Mutating an antibody Fv against a Bacteroides fragilis immunity protein

The target, an immunity protein 35 domain-containing protein from Bacteroides fragilis, has the sequence: METKHLSAKEAMELAVQKREKELSLDVIMESIRERALNGFDYWMTFGVVTEKEEKFLRDNRYRISRFGNGCVQVYWKPKQA

The starting design pairs these heavy-chain and light-chain variable domains: VH: QVQLQQSGADLVRPGASVKLSCTASGFTFTDYHMHWVKQRPEQGLEWIGRIDPEDGATKYAPKFQDKATLTADTSSNTAYLQLSSLTSEDTAVYYCGRDNPFDSWGQGTTLTVSS VL: DIVMTQSQKLMSTSVGDRVSITCKASQIIRNMLAWYQQKPGQSPKPLIYLASNRHTGVPDRFTGSGSGTDFTLTINNVQSDDLADYFCLQDYQYPLTFGAGTKLELK

Folding the sequences together gives this model.
Amino acid sequence: METKHLSAKEAMELAVQKREKELSLDVIMESIRERALNGFDYWMTFGVVTEKEEKFLRDNRYRISRFGNGCVQVYWKPKQA
Amino acid sequence: QVQLQQSGADLVRPGASVKLSCTASGFTFTDYHMHWVKQRPEQGLEWIGRIDPEDGATKYAPKFQDKATLTADTSSNTAYLQLSSLTSEDTAVYYCGRDNPFDSWGQGTTLTVSS
Amino acid sequence: DIVMTQSQKLMSTSVGDRVSITCKASQIIRNMLAWYQQKPGQSPKPLIYLASNRHTGVPDRFTGSGSGTDFTLTINNVQSDDLADYFCLQDYQYPLTFGAGTKLELK
Repeated sequence: METKHLSAKEAMELAVQKREKELSLDVIMESIRERALNGFDYWMTFGVVTEKEEKFLRDNRYRISRFGNGCVQVYWKPKQA
Repeated sequence: QVQLQQSGADLVRPGASVKLSCTASGFTFTDYHMHWVKQRPEQGLEWIGRIDPEDGATKYAPKFQDKATLTADTSSNTAYLQLSSLTSEDTAVYYCGRDNPFDSWGQGTTLTVSS
Repeated sequence: DIVMTQSQKLMSTSVGDRVSITCKASQIIRNMLAWYQQKPGQSPKPLIYLASNRHTGVPDRFTGSGSGTDFTLTINNVQSDDLADYFCLQDYQYPLTFGAGTKLELK
């Protein structure tokens, strides 16, 4: 976390000040971290997760669902067989 | 068409247990957490807990931890809420809801606990 | 537990008015706030997710705003069909918690 470009406090301030739209990878990863620390196994946004960011997440074993209402869900719980 | 169809109204005696059901259609059941909510006029809406149908993992509100048990049956696309040791405080309307959070709600089940 | 406070229990309004319903969280919840509408005898209906995003089919006269701890649902050009109870929900941390609701009625 200390090597990331954005602290948790800075990420919170960005969320408070702006509507979600195109998201940086740092914001995405910090949001996932906070959700995980709060006991959730997914994170949901109406912000834009780019194709490059989606590839990064899938390469790191995250699951991505895109919904018709513009919502994107990132899920880190392993799917059972 | 997303639908959550709940079981019908129930009248039960104090001390008994009851199992309420919520049957899902129109979406992949295992892709969404299912939530349960209690509603009483003077108490408003209270979140009971949620279940991940994929693996059965649950979270409960502390006040319902010894009262409620959530289960899911993926073969019938049905989530269940079991309430134990019923008292008059359990008289309420109970809703199921699909996570996102609660982007779809069941029609509600009225439970009456009466001696 | 995060307490969600809707300080207005009852609001009287007229058709065509602009109404603002408030919801305050007892701690920062970022934008993890939803709004719901419930009419007598019916299930709640989703209006707003993530503080400001309208659910499919919700008229644009409903707007959500705020972040952190202070949130507002604004209804512009109130219609008679908008007379209902309105409540907020936080999903920032478990347990999920609801506001007590605000009833909107015609005066």

The site runs from a target helix bearing Glu34, Arg35 and Asn38, through a loop at Gly39 to Asp41, and across strands bearing Tyr42, Met44, Arg63, Gln73 and Tyr75. Further loops supply Phe46 and the stretch from Lys77 to Gln80. The light chain covers the helix, Phe40 and Phe46, while heavy-chain acidic residues meet Lys77 and Lys79. Numbering is sequential along each chain.

All structures and binding effects here are predictions from modelled interfaces, not measurements. Each round mutates the best design so far, called the template, and is compared with it.

Round 1 mutates heavy-chain tyrosine 32 to phenylalanine, in CDR-H1. The variant is predicted to bind about equally well. Neither ring makes steady contact with the target, so the hydroxyl appears dispensable. Neighbouring His33 gains packing against target Asp41 without evident benefit, and the template stays.

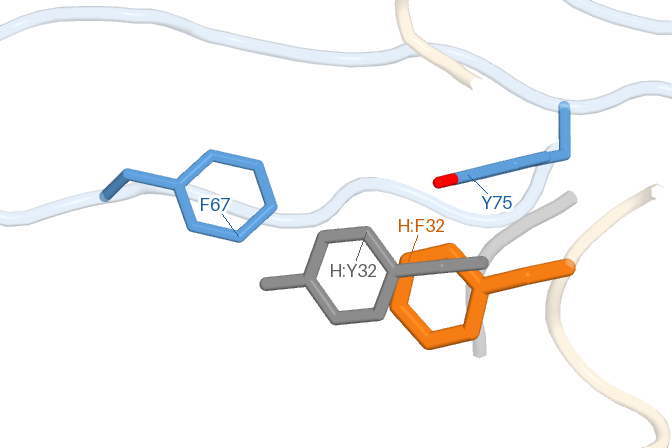
Heavy-chain tyrosine 32 to phenylalanine with target Phe67 and Tyr75; close-ups show old side chains in gray, new ones in orange and target residues in blue. In every panel, a dashed line is a polar contact in that particular model; the description keeps to bonds found in a majority of the models.

Round 2 mutates light-chain isoleucine 28 to glutamate, tyrosine 49 to lysine, serine 52 to proline and tyrosine 92 to aspartate. The combination seems to hurt predicted binding and is dropped. In the template, Tyr49 rests against target Phe46, while Tyr92 in CDR-L3 packs against and hydrogen-bonds to Glu34, its backbone bonding to Asn38. An aspartate there might repel Glu34, but the variant cannot be placed reliably, so the cause is uncertain.

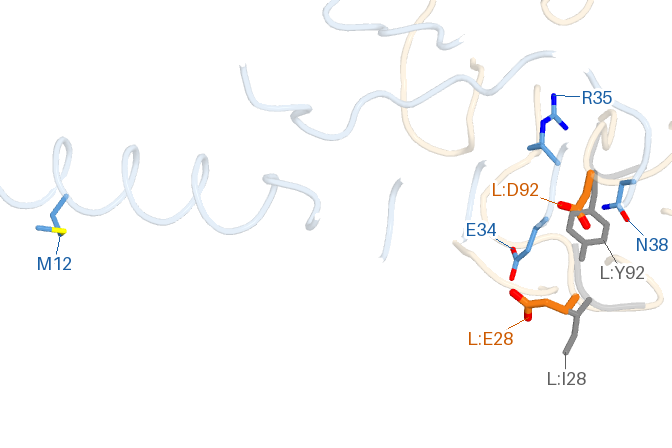
Light-chain tyrosine 92 to aspartate and isoleucine 28 to glutamate, with target Glu34, Arg35 and Asn38.

Round 3 mutates heavy-chain histidine 33 to arginine, light-chain isoleucine 28 to phenylalanine and light-chain tyrosine 94 to glycine. The set is predicted to be strongly affinity-reducing and is rejected. His33 normally hydrogen-bonds to target Asp41, and Tyr94 lies against Gly39 and Phe40. Glycine cannot cover that loop, and arginine may be too long despite its complementary charge, although no dependable model of the complex supports either explanation.

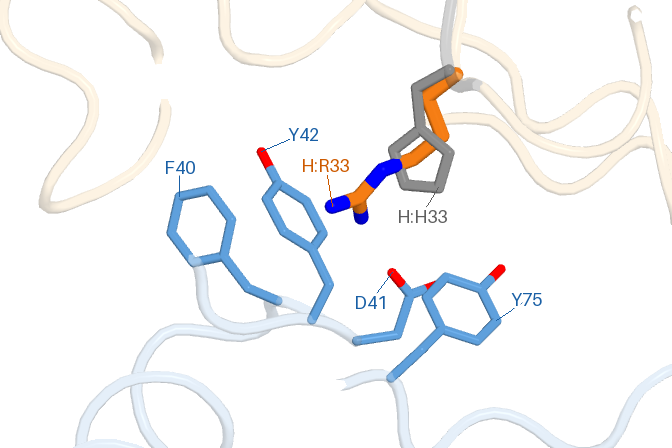
Heavy-chain histidine 33 to arginine, superimposed on the template's pose, with target Phe40, Asp41, Tyr42 and Tyr75.

Round 4 mutates heavy-chain arginine 50 to phenylalanine, light-chain asparagine 31 to arginine and light-chain tyrosine 92 to serine. This binder is expected to hold the target much more loosely and is set aside. Its placement is again uncertain. Arg50 only grazes target Asp41 in the template and Asn31 has no steady partner, making the loss of the Tyr92 ring against Glu34 a plausible, unproven cause.

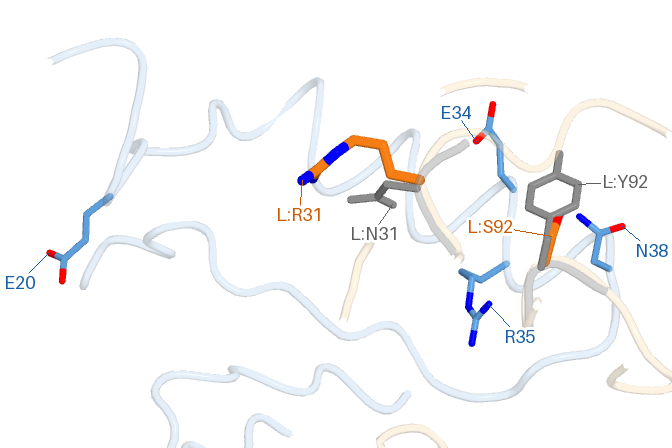
Light-chain tyrosine 92 to serine and asparagine 31 to arginine, with target Glu34, Arg35 and Asn38.

Round 5 mutates light-chain asparagine 53 to histidine, in CDR-L2. The variant is predicted to bind better, and it becomes the template. Both residues pack against target Phe46, so the partner is unchanged. The flat imidazole presumably offers the phenyl ring a better surface than the smaller amide does.

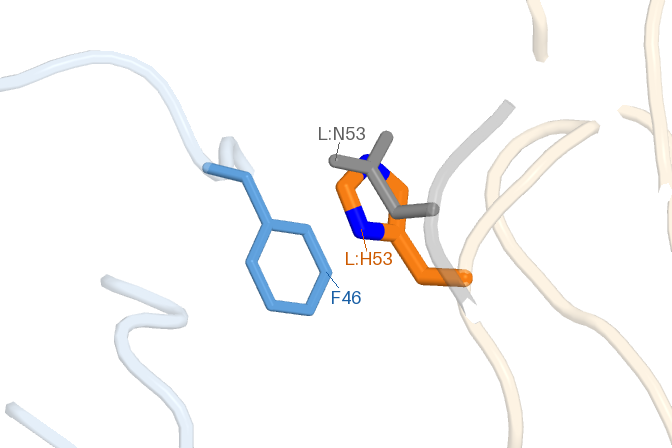
Light-chain asparagine 53 to histidine, with target Phe46.

Round 6 mutates light-chain leucine 50 to alanine, aspartate 91 to tyrosine, tyrosine 92 to histidine and tyrosine 94 to arginine. The combination seems to hurt predicted binding badly and is discarded. Leu50 ordinarily contacts target Met44 and Phe46, the Asp91 backbone bonds to Arg35, and the tyrosines cover Glu34 and Phe40. With so much altered and no trustworthy pose, no single mutation can be blamed.

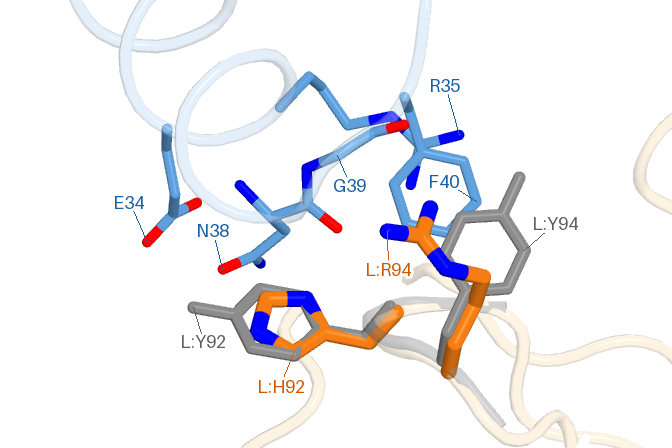
Light-chain tyrosine 94 to arginine and tyrosine 92 to histidine, superimposed on the template's pose, with target Glu34, Arg35 and Asn38 to Phe40.

Round 7 mutates heavy-chain phenylalanine 29 to aspartate, light-chain methionine 32 to serine and light-chain histidine 55 to aspartate. The set is predicted to be affinity-enhancing and is carried forward. Neither new aspartate touches the target steadily, and serine gives up most of methionine's packing against target Arg35. Elsewhere, heavy-chain Asp31 gains a salt bridge to Arg63 and packs against Tyr75, while heavy-chain Asp99 loses its bond to Tyr42 and Asn100 leaves Met44. The benefit may be indirect, through a reseated CDR-H1.

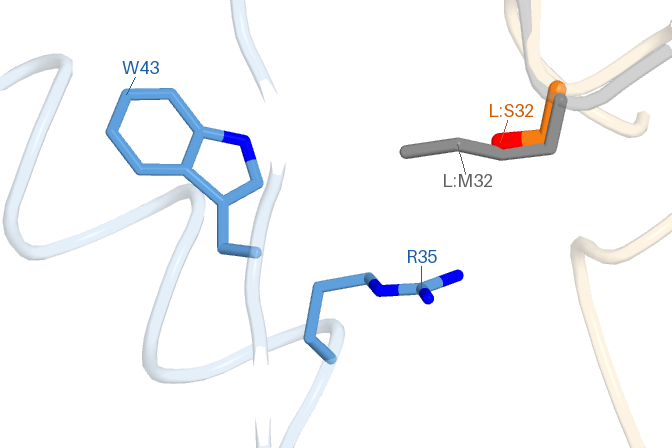
Light-chain methionine 32 to serine, with target Arg35 and Trp43.

Round 8 mutates heavy-chain aspartate 31 to glutamate, light-chain arginine 30 to asparagine and light-chain tyrosine 94 to histidine. This binder is expected to hold more loosely, so the template stays. Glu31 keeps the salt bridges to target Arg63 and Lys79 but loses a backbone hydrogen bond to Tyr75. His94 contacts Phe40 but not Gly39. Asn30 reduces the salt bridge with Glu34 to a neutral hydrogen bond, a likely cost that a new bond from light-chain Asp55 to Asn69 may not repay.

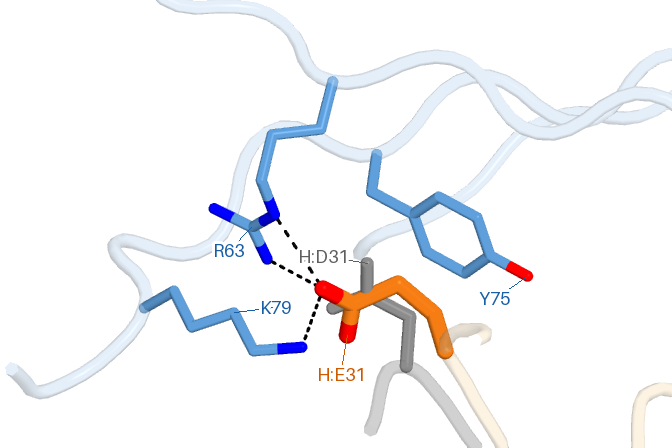
Heavy-chain aspartate 31 to glutamate, with target Arg63, Tyr75 and Lys79.

Round 9 mutates light-chain arginine 30 to isoleucine, tyrosine 49 to histidine and leucine 96 to glutamine. The variant is predicted to bind worse and is dropped. Ile30 cannot pair with target Glu34, His49 retains Phe46 but loses Met44, and polar Gln96 scarcely reaches Phe40. Light-chain Tyr94 also slips off Gly39. Lost charge pairing and thinner hydrophobic packing could both contribute.

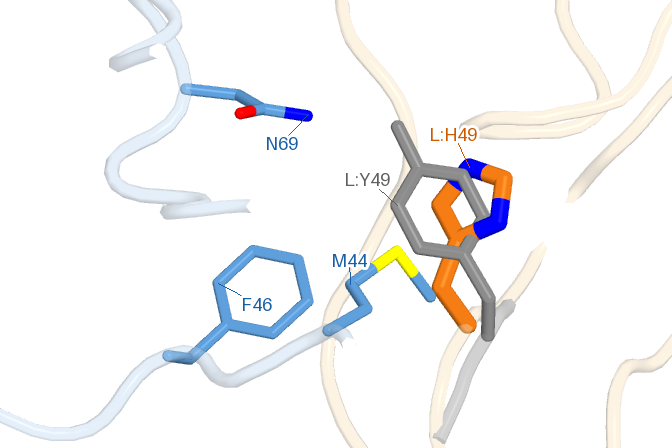
Light-chain tyrosine 49 to histidine, with target Met44, Phe46 and Asn69.

Round 10 mutates heavy-chain alanine 57 to glycine, in CDR-H2. The change seems to do nothing to predicted binding and is not kept. Alanine only brushes target Lys77 and glycine has no steady contact, suggesting that the methyl group contributes little.

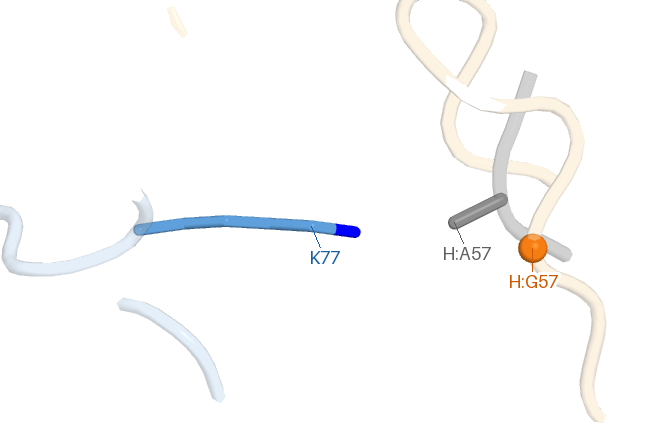
Heavy-chain alanine 57 to glycine, with target Lys77.

Round 11 mutates light-chain tyrosine 92 to glycine. The mutation is predicted to be strongly affinity-reducing and is rejected. The packing and hydrogen bond with target Glu34 disappear, as does the backbone bond to Asn38, leaving glancing contacts with Arg35, Asn38 and Phe40. Light-chain Arg30 now packs against Glu34 but evidently cannot compensate. Because the mutation stands alone, it identifies Tyr92 as an anchor on the helix.

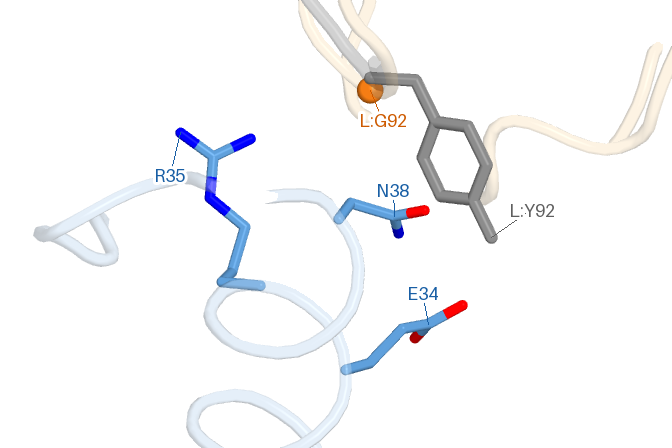
Light-chain tyrosine 92 to glycine, with target Glu34, Arg35 and Asn38.

Round 12 mutates heavy-chain aspartate 31 to glutamate, alanine 57 to aspartate and asparagine 100 to proline. This binder is expected to hold about as tightly as the template, which remains. Glu31 keeps target Arg63 and Tyr75 but loses Lys79, and Asp57 brings a like charge near Asp41. In CDR-H3, Pro100 trades packing against Tyr42 and a hydrogen bond to Gln73 for packing against Met44 and Gln73. These effects may be small or may cancel.

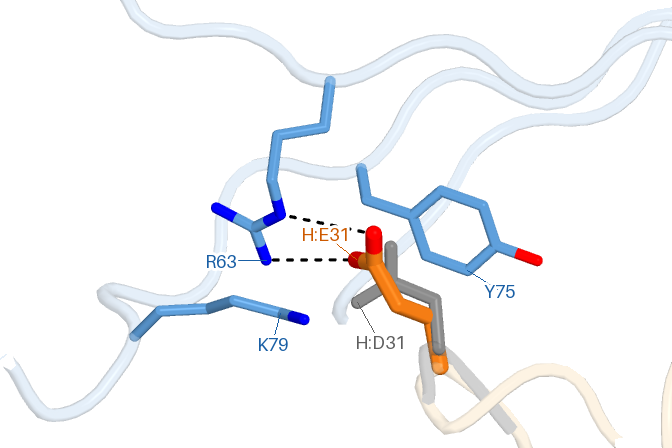
Heavy-chain aspartate 31 to glutamate, with target Arg63, Tyr75 and Lys79.

Round 13 mutates heavy-chain asparagine 100 to proline alone. The variant is predicted to bind about equally well and is not adopted. Proline makes the same exchange as before, and light-chain Tyr94 loses touch with target Gly39. The hydrogen bond to Gln73 thus appears replaceable by compact nonpolar contact.

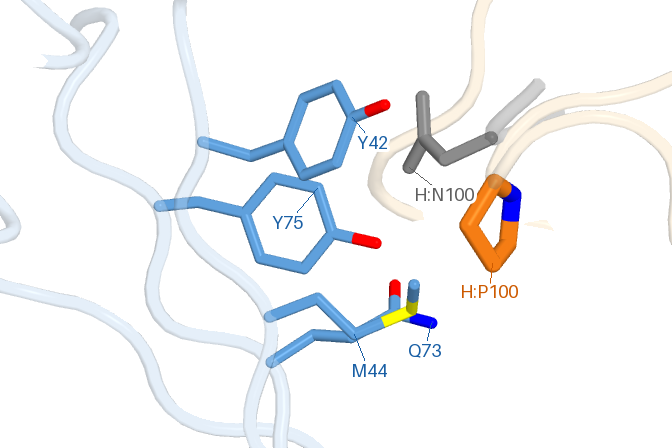
Heavy-chain asparagine 100 to proline, with target Tyr42, Met44, Gln73 and Tyr75.

Round 14 mutates heavy-chain asparagine 100 to leucine, light-chain leucine 50 to isoleucine and light-chain tyrosine 94 to phenylalanine. The combination seems to hurt predicted binding and is discarded. Leu100 contacts target Met44 and Gln73 as proline does, Ile50 and Phe94 keep their predecessors' partners, and heavy-chain His33 and Asp99 gain contacts with Asp41 and Tyr42, respectively. The contacts do not explain the decline.

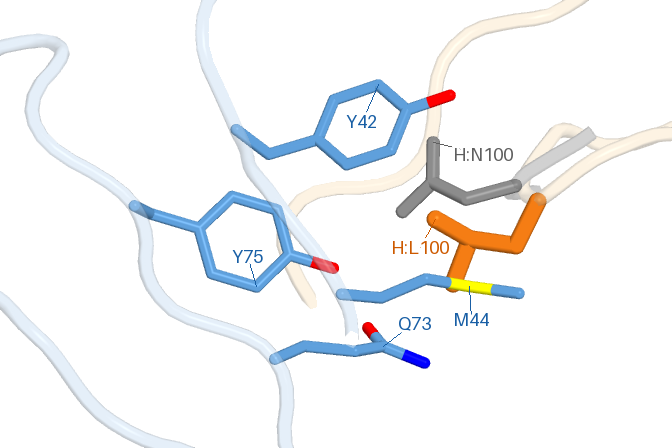
Heavy-chain asparagine 100 to leucine, with target Tyr42, Met44, Gln73 and Tyr75.

Round 15 mutates heavy-chain aspartate 31 and aspartate 52 to glutamate, light-chain arginine 30 to lysine and light-chain tyrosine 92 to phenylalanine. The set is predicted to be strongly affinity-reducing and is rejected. Glu52 and Lys30 preserve salt bridges to target Lys77 and Glu34, but Glu31 retains only Arg63. Phe92, lacking the hydroxyl, loses its hold on Glu34 and its backbone bond to Asn38, much as glycine does. That resemblance suggests a ring alone is insufficient, even with new heavy-chain bonds to Asp41, Gln73 and Tyr75.

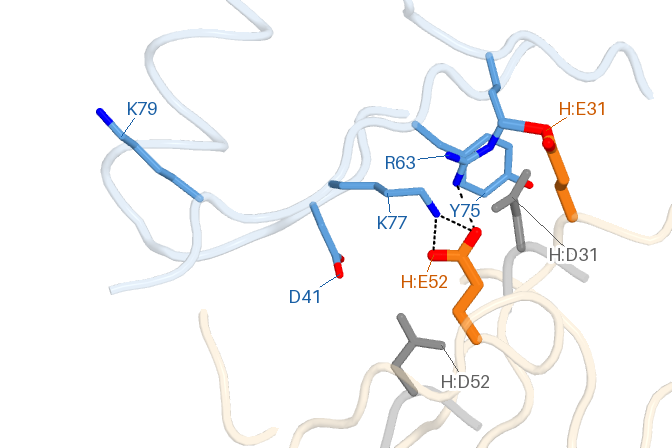
Heavy-chain aspartates 31 and 52 to glutamate, with target Asp41, Arg63, Tyr75, Lys77 and Lys79.

Round 16 mutates heavy-chain aspartate 31 to glutamate, methionine 34 to tryptophan and glutamate 54 to aspartate, together with light-chain tyrosine 94 to histidine. This binder is expected to hold more tightly and becomes the template. Where Glu54 only skims target Lys79 and Gln80, the shorter Asp54 packs against both and hydrogen-bonds to the Gln80 backbone. Glu31 bridges Arg63 and Lys79, His94 covers Gly39 and Phe40, and Trp34 has no steady target contact. Glu31 and His94 also occur in round 8, so the different outcome presumably reflects Asp54, Trp34, the retained light-chain Arg30 or some combination.

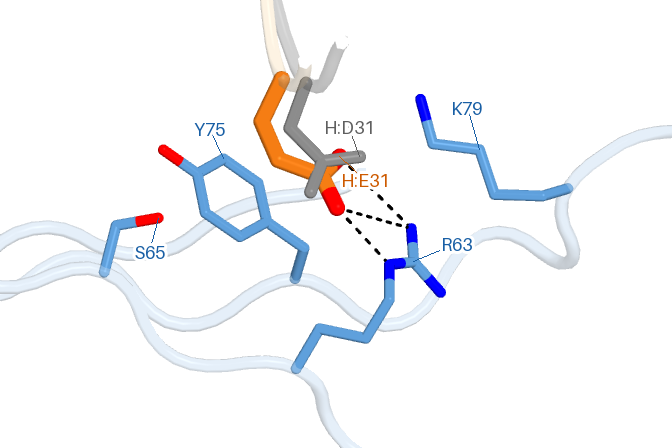
Heavy-chain aspartate 31 to glutamate, with target Arg63, Ser65, Tyr75 and Lys79.

This is the best design overall, with a confidently modelled interface and far better predicted binding than the start. It carries heavy-chain Asp29, Glu31, Trp34 and Asp54 and light-chain Ser32, His53, Asp55 and His94, in the sequence: VH: QVQLQQSGADLVRPGASVKLSCTASGFTDTEYHWHWVKQRPEQGLEWIGRIDPDDGATKYAPKFQDKATLTADTSSNTAYLQLSSLTSEDTAVYYCGRDNPFDSWGQGTTLTVSS VL: DIVMTQSQKLMSTSVGDRVSITCKASQIIRNSLAWYQQKPGQSPKPLIYLASHRDTGVPDRFTGSGSGTDFTLTINNVQSDDLADYFCLQDYQHPLTFGAGTKLELK

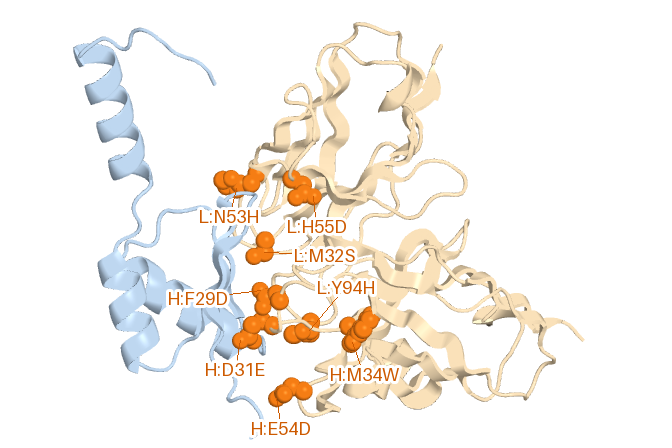
The final complex, with the target in pale blue, the binder in pale orange and side chains that differ from the start as orange spheres.

At the target helix, the predictions favor light-chain Tyr92, with both ring and hydroxyl, and Arg30 pairing with Glu34. Every variant replacing either is predicted to fare worse, although only glycine at 92 is tested alone. Around target Met44 and Phe46, the predictions favor light-chain Tyr49, Leu50 and a histidine at 53. Against Gly39 and Phe40, they favor tyrosine or histidine at light-chain 94, supported by Leu96.

On the heavy chain, the predictions favor acidic side chains at 31, 52, 54 and 55, facing target Arg63 and Lys77 to Gln80, with His33 bonding to Asp41. Positions 32, 57 and 100 tolerate the single mutations tried. The predictions weigh against stripping the CDR-L3 rings, removing the positive charge opposite Glu34, or thinning the packing on Phe40 and Met44, though most of that evidence comes from combined mutations.